# Designing a minibinder against a mechanosensitive ion channel

The target was a mechanosensitive ion channel from *Pikeienuella piscinae*.

Target sequence: MPFSSMGTVQNHSRDWVKIKFTFHVPVETDVEKVRKLVKRVGVELLEDPELEGKFIEPMKSQGAVAIKGQSFEIGVKYMCKPGQQFTIRRKAYAALQQAFRNNGIELHRPSITLDSGDPLGVAPG

Starting binder: SEVEELEEELENLMDERSDLSWELEDAIEKGGDEKFFRLFRRLIRIARGILRRARRIIRAGRSSARLRRRIRFYRRMFRRYRRAYLRLRRRRQ

This is the structural model for those sequences.
């Protein structure tokens, strides 16, 4: 799984859920190209009939949020109605993978760290 | 070209609007009414800028279904924050 969840924040009285996740690209990657692709996919998801009315804020890139080894860690976020975050995540992951394939963006898989006992870490393969 | 410049400006404004929306939601969550009012006033200015540039792009014959859908979404979201503004204003007796 090339995407790693950064967490979920929700508030019943606000009628929203904030979703953040990350992925990794080589440090040679044009981060601005990635930002534009993520934004384009976010706009396309607004047009998806299955997702109509579910977004409070469309998916967008936060840019590189960290450098880890030879990778940029790219943050992505969206805001949606409670209960809709999982359908959106499934479609967002699929659409991003397709967009990156079609545009030559390589995704690095997080490698196992020296403290590979992290139960929430994303394992290779 | 002038249309390409308008499109770039529009994208920058939409990015600014998005950042502002996240700040507005944080202000609502934290009960920062004065911060919310300040941010909402900024949202009004950004929304006007977006609409002006979108109209010019459409007038120049570069309308797209994507552009029109984005504008409809942003208008809907503006009404959401306007409703929040009215609720918070009533509480500030």
């Amino acid at each position: 799984m090339p995407f790693s969840s950064m967490g979920t924040v929700q508030n019943h009285s606000r009628d929203w859920v904030k979703i953040k996740f990350t992925f990794h690209v080589p440090v040679e990657t044009d981060v601005e190209k990635v930002r534009k692709l993520v934004k384009r996919v976010g706009v396309e998801l607004l047009e998806d009939p299955e997702l109509e009315g579910k977004f409070i804020e469309p998916m967008k890139s936060q840019g590189a949020v960290a450098i880890k080894g030879q990778s940029f860690e790219i943050g992505v976020k969206y805001m949606c109605k409670p209960g809709q975050q999982f359908t959106i995540r499934r479609k967002a992951y699929a659409a991003l993978q397709q967009a990156f394939r079609n545009n030559g963006i390589e995704l690095h898989r997080p490698s196992i760290t020296l403290d590979s006992g992290d139960p929430l870490g994303v394992a290779p393969g | 070209s002038e249309v390409e410049e308008l499109e770039e400006e529009l994208e920058n404004l939409m990015d600014e609007r998005s950042d502002l929306s996240w700040e507005l939601e944080d202000a609502i969550e934290k009960g920062g009414d004065e911060k919310f009012f300040r941010l909402f006033r900024r949202l009004i200015r950004i929304a006007r800028g977006i609409l002006r540039r979108a109209r010019r792009i459409i007038r120049a014959g570069r309308s797209s279904a994507r552009l029109r859908r984005r504008i409809r979404f942003y208008r809907r979201m503006f009404r959401r924050y306007r409703r929040a503004y009215l609720r918070l204003r009533r509480r500030r007796q």

All structures and binding effects described here were computed, not measured in a laboratory.

## The charged residues of the interface

The first candidate carried V3I and R17F in binder helix 1, and its predicted binding was far weaker than the starting design's. Val3 had made no lasting contact, whereas Arg17 had formed a salt bridge with target Glu57. Phenylalanine cannot pair with a carboxylate that way, making it the likelier culprit, but the new complex could not be modelled reliably.

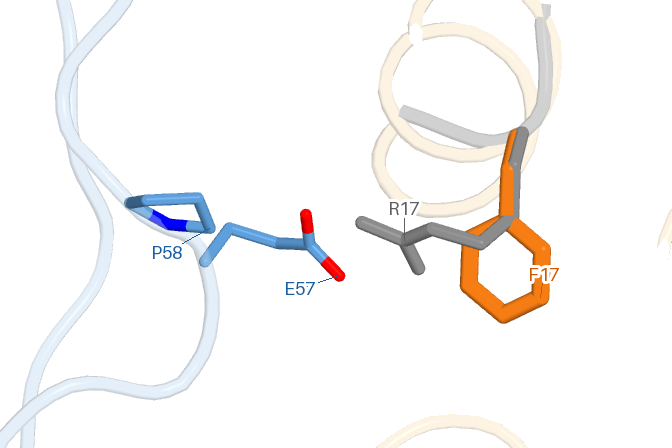
R17F, overlaid on the earlier pose near target Glu57 and Pro58, with the old side chain gray, the new one orange and target residues blue. Throughout, dashed lines are the polar contacts of just the one model drawn; some don't hold up in repeat predictions, and the text doesn't count them.

Together, D15N, D26A and E29A were computed to be highly unfavorable. On helix 1, Asp15 had paired with target Lys39, and Asp26 and Glu29 with target Lys18. With these acids neutralized, the binder had no dependable placement, suggesting that at least some of this charge pairing mattered.

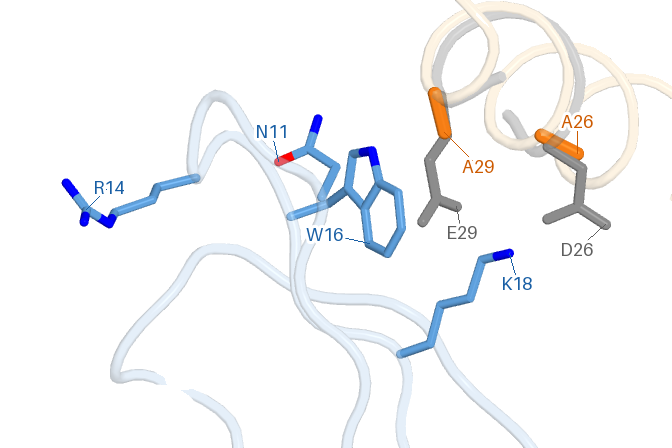
E29A and D26A near target Asn11, Arg14, Trp16 and Lys18.

D19W, R66Y and R69E lowered predicted affinity, so the starting design remained the running best. Binder Asp19 had formed a salt bridge with target Lys60, while Arg66 and Arg69 on helix 3 had only grazed target Glu47. The new pose was uncertain, but losing the bridge or placing an acid near Glu47 could each have hurt.

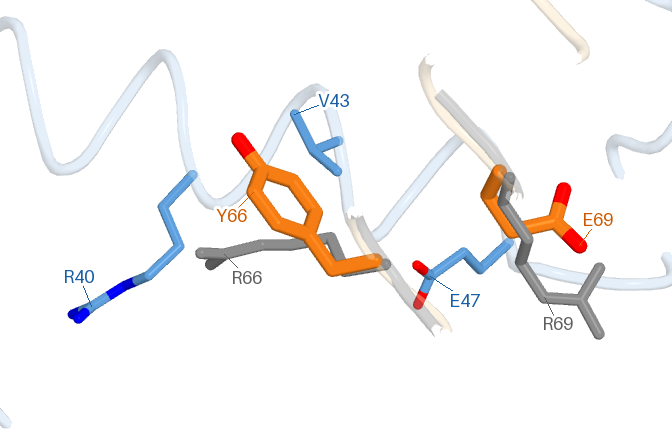
R66Y and R69E, overlaid on the earlier pose beside target Arg40, Val43 and Glu47.

## Facing the target's Trp16 and Met79

With E25H and R80Q, predicted binding was far stronger, and this candidate became the running best. Binder Glu25 had hydrogen-bonded to target Trp16 and rested against Met79; His25 packed against both, as suits a flat ring beside aromatic and sulfur-containing side chains. On helix 3, Gln80 gave up arginine's marginal contacts with target Trp16 and Ile56.

Binder Ile28 and Glu29 also gained contacts with target Trp16, and Arg69 formed a salt bridge with target Glu47. Histidine offered the more natural explanation, although neither substitution was tested alone.

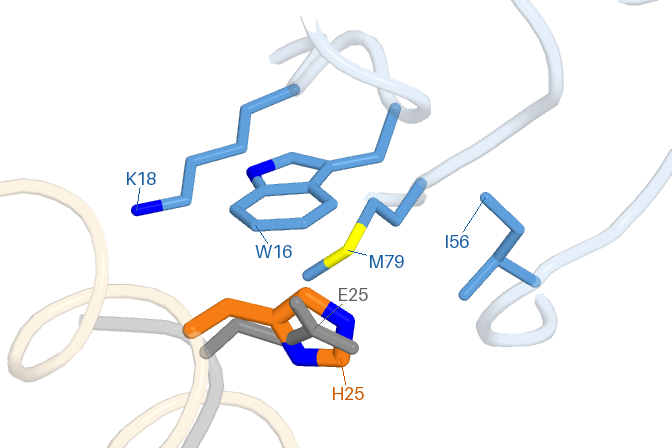
E25H among target Trp16, Lys18, Ile56 and Met79.

The pair H25M and R66Y was inferior by the score. Met25 still lay against target Trp16 and Met79, so the contacts showed no obvious loss there. Binder Arg66, which by now formed a salt bridge with target Glu47, gave way to a tyrosine touching target Val43. That nonpolar contact may have been a poor exchange for the charge pair.

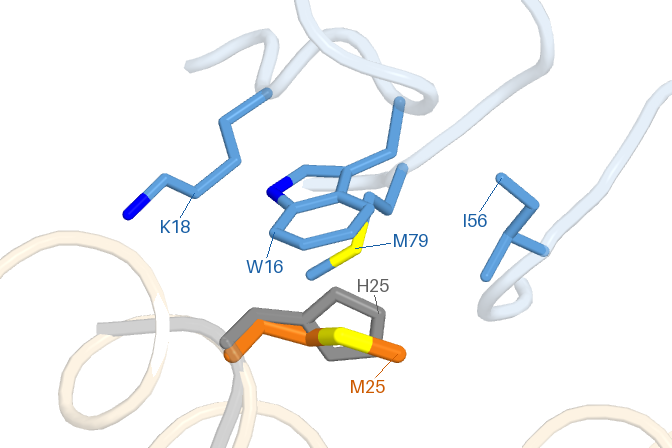
H25M beside target Trp16, Lys18, Ile56 and Met79.

Combining E11Y, D19Y and H25L made predicted affinity much lower. The tyrosines replaced helix 1 acids that had paired with target Lys39 and Lys60, and leucine replaced the ring facing target Trp16 and Met79. No trustworthy pose emerged, and leucine's effect could not be separated from the lost charges.

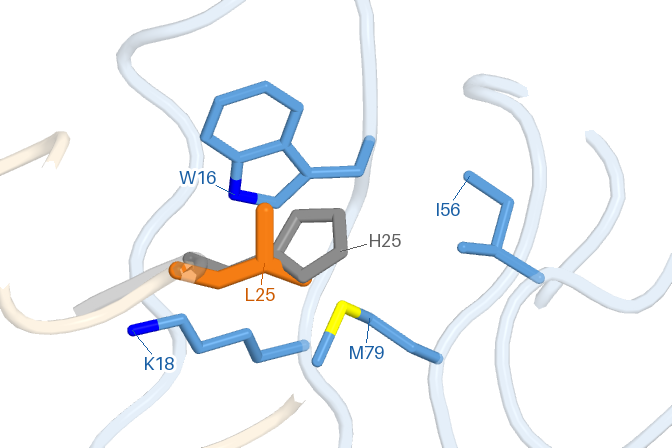
H25L with target Trp16, Lys18, Ile56 and Met79.

## Around the target's Glu47 and Glu57

R17K, S21Q and R69N were predicted to be harmful. Lys17 kept the salt bridge to target Glu57, and Gln21 kept the hydrogen bond to it. Asn69, however, traded a salt bridge with target Glu47 for a hydrogen bond to the backbone of target Leu46. This was the most visible change, though not necessarily the cause.

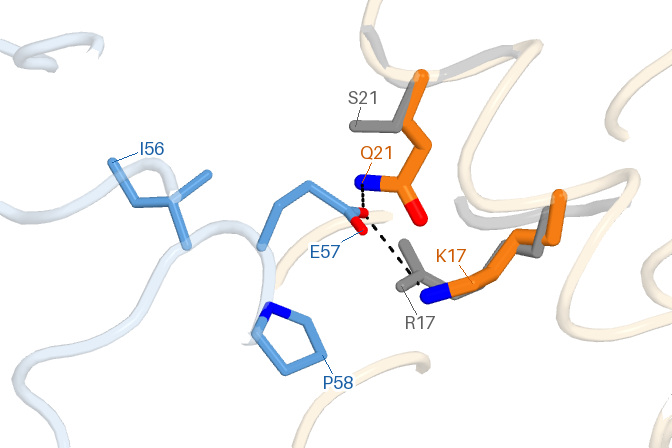
S21Q and R17K near target Ile56, Glu57 and Pro58.

E29K with F73W left predicted binding about the same, and neither was kept. Lys29 lost glutamate's contacts with target Trp16 and Lys18. On helix 3, Phe73 had covered target Leu46, Ile56 and Pro58, and the larger tryptophan retained Leu46 and Pro58. An aromatic ring plausibly still suited this nonpolar patch, but the contacts did not explain why the charge reversal was tolerated.

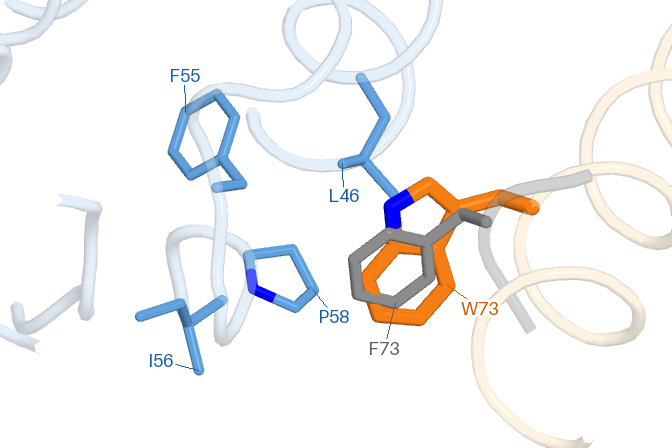
F73W beside target Leu46, Phe55, Ile56 and Pro58.

Next came R66K and L86R on helix 3, which raised predicted affinity and were carried forward. Lys66 stayed against target Glu47 without arginine's salt bridge, and position 86 had no stable contact before or after. Binder Arg69 also lost its bridge to Glu47 but reached target Pro49, while Ile28 reached target His12. These mixed changes gave no clear reason for the gain.

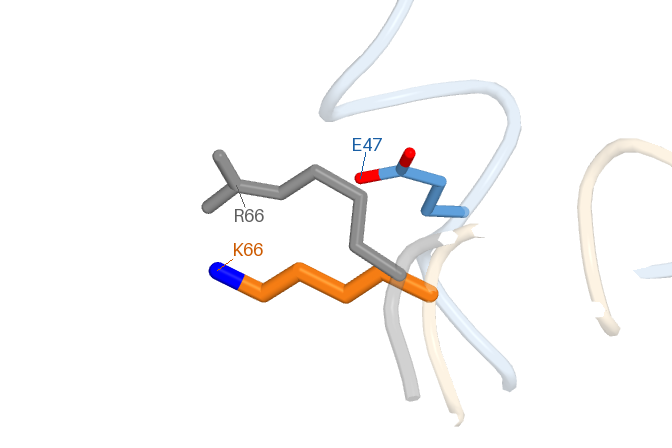
R66K next to target Glu47.

F40Y in helix 2 and Y81F in helix 3 were predicted to be harmless but offered no advantage, so the running best stood. One added a hydroxyl away from the target; the other removed one from a residue that had only brushed target Glu57. The pose shifted, restoring binder Arg69's bridge to target Glu47 while shedding some packing elsewhere.

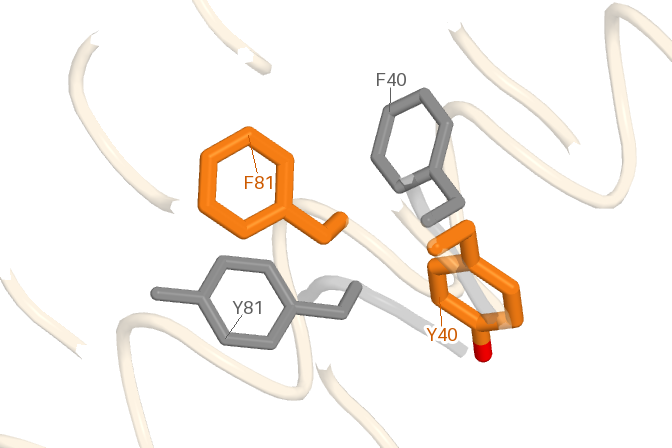
Y81F and F40Y, with the old binder overlaid on the new pose and no target residue near enough to draw.

For S21Y, R70H and L88F, predicted binding was far weaker. Tyr21 still touched target Glu57 but lacked serine's hydrogen bond, and His70 lost most of arginine's packing against target Val43 and Glu47. Position 88 remained out of contact. The binder shifted and its Trp22 left Glu57, perhaps because tyrosine was too bulky for position 21.

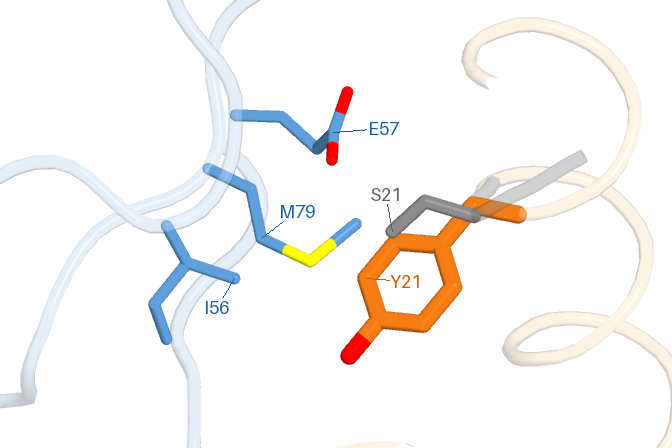
S21Y near target Ile56, Glu57 and Met79.

The helix 3 substitutions K66D, R69Y and R72N were computed to be unfavorable. Asp66 put a negative charge close to target Glu47, Tyr69 kept Glu47 but lost target Pro49, and Asn72 gave up a salt bridge with target Glu52. Removing positive charge opposite this acidic surface was a likely cause.

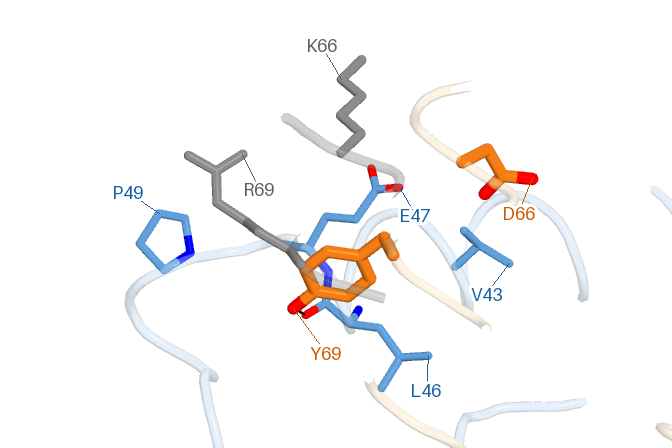
R69Y and K66D with target Val43, Leu46, Glu47 and Pro49.

A candidate bearing S18Y and R70K had lower predicted affinity. Binder Ser18 had hydrogen-bonded to target Glu57 and Lys60; tyrosine packed against both and Pro58, and bonded to the target backbone at Pro58 and Lys77. Yet the pose moved, binder Asp19 lost its bridge to Lys60 as binder Asp15 gained one, and Lys70 made no stable contact. Tyrosine's new contacts apparently did not offset the other changes.

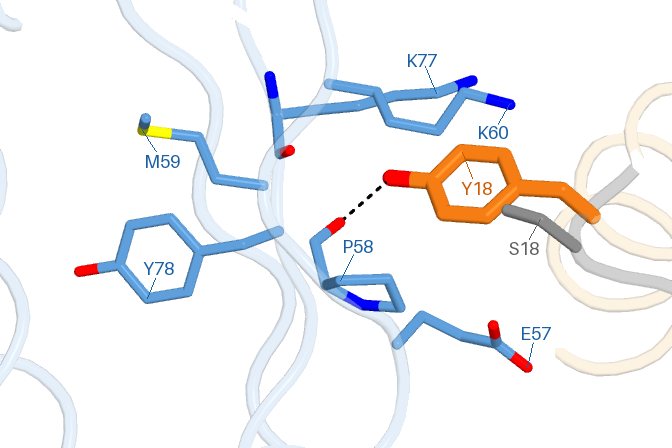
S18Y among target Glu57, Pro58, Met59, Lys60, Lys77 and Tyr78.

K66Y and R87A weakened predicted binding. Tyrosine at 66 again contacted target Val43 in place of Glu47, while position 87 had no lasting contact either way. Nearby, binder Arg69, Arg70 and Arg72 lost contacts with target Pro49, Glu47 and Glu52, respectively, suggesting that tyrosine disturbed this stretch of helix 3.

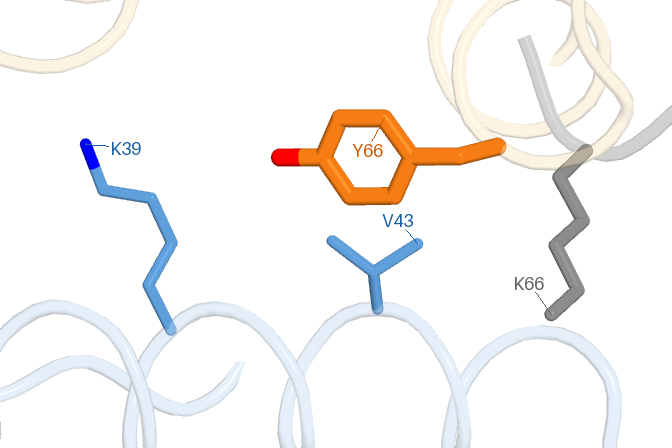
K66Y near target Lys39 and Val43, with the old binder overlaid on the new pose.

## The target loops carrying Trp16 and Ile56

I28L, Q80R and Y81N were predicted to be helpful, giving a new running best. Leu28 kept the packing against target Trp16, and its backbone hydrogen bond moved from target His12 to Arg14. The restored Arg80 formed a salt bridge with target Asp15 and lay against target Ile56, a double role suited to its charged tip and long chain. Asn81 made no stable contact.

In the shifted pose, binder Met77 also met target Ile56, and Arg69 regained its bridge to target Glu47. Any of the three substitutions could have contributed.

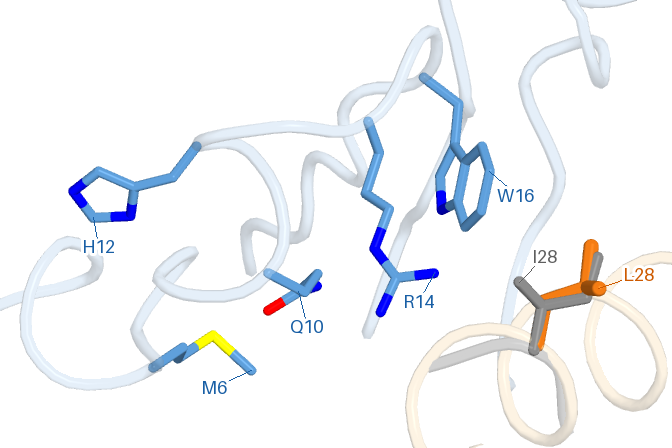
I28L near target Met6, Gln10, His12, Arg14 and Trp16.

H25E and F73R were far inferior by the score. Glu25 still packed against target Trp16 and Met79. Binder Phe73 had covered target Leu46, Phe55, Ile56 and Pro58, whereas arginine reached only Leu46, adding a hydrogen bond to its backbone. Binder Arg80 also lost its bridge to target Asp15. A charged side chain probably suited the nonpolar patch poorly, though removing histidine may have cost something too.

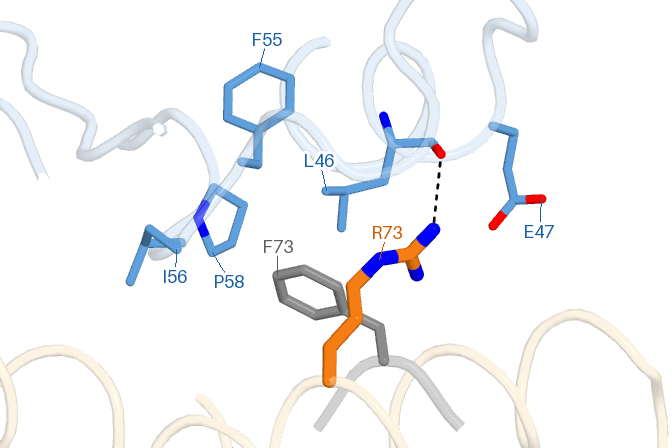
F73R with target Leu46, Glu47, Phe55, Ile56 and Pro58.

With L28S, E29L and F73S, predicted affinity was much lower. Ser28 scarcely reached target Trp16, and Leu29 exchanged contacts with target Arg14, Trp16 and Lys18 for packing against His12. Ser73 retained only target Leu46. The small, polar serines probably left too much nonpolar surface uncovered, despite new contacts elsewhere on helix 3.

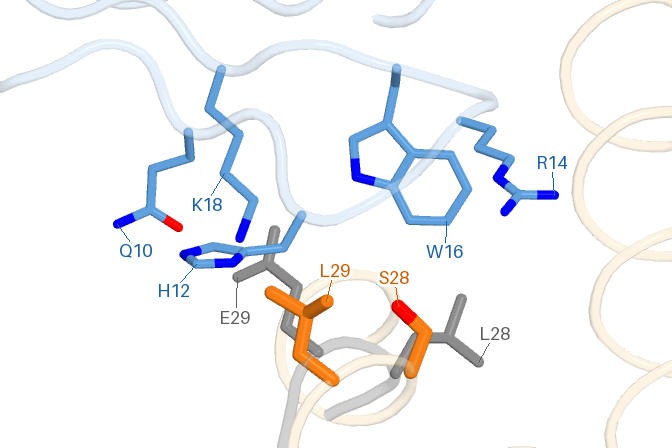
E29L and L28S near target Gln10, His12, Arg14, Trp16 and Lys18.

## The interface as a whole

The best design overall was the candidate that introduced I28L, Q80R and Y81N. It differed from the start by E25H, I28L, R66K, Y81N and L86R, and it had far stronger predicted binding and a confidently modelled interface.

Final binder: SEVEELEEELENLMDERSDLSWELHDALEKGGDEKFFRLFRRLIRIARGILRRARRIIRAGRSSAKLRRRIRFYRRMFRRNRRAYRRLRRRRQ

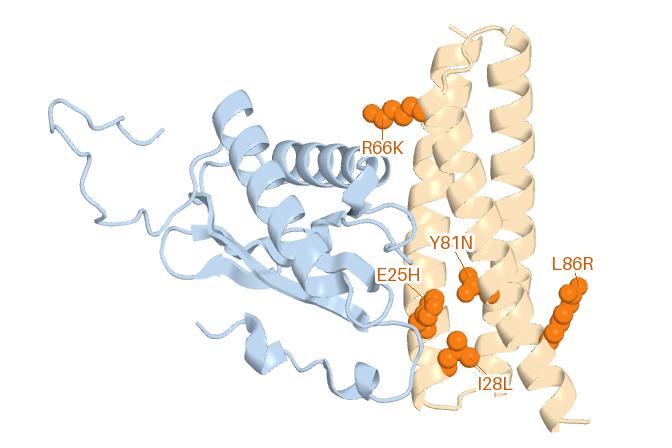
The final complex, with the target pale blue, the binder pale orange and side chains that differ from the start as orange spheres.

On binder helix 1, the predictions favored acids opposite the target's lysines: Glu11 and Asp15 for Lys39, Asp19 for Lys60, and Asp26 and Glu29 for Lys18, although Glu29 was replaceable in one candidate. Binder Arg17 and the small Ser18 and Ser21 supplied polar contacts to target Glu57 and Lys60. His25 and Leu28 provided a ring and a nonpolar side chain against target Trp16. Binder Trp22 packed broadly but was never varied.

On helix 3, they favored an aromatic residue at 73 for the patch around target Leu46 and Pro58, basic residues at 66, 69 and 70 near target Val43 and Glu47, and the long Met77 and Arg80 against target Ile56.

The predictions argued against removing several helix 1 acids at once, placing tyrosine at 18, 21 or 66, putting acids opposite target Glu47, or making position 73 small or charged. Because every candidate combined substitutions, each of these preferences remained an inference.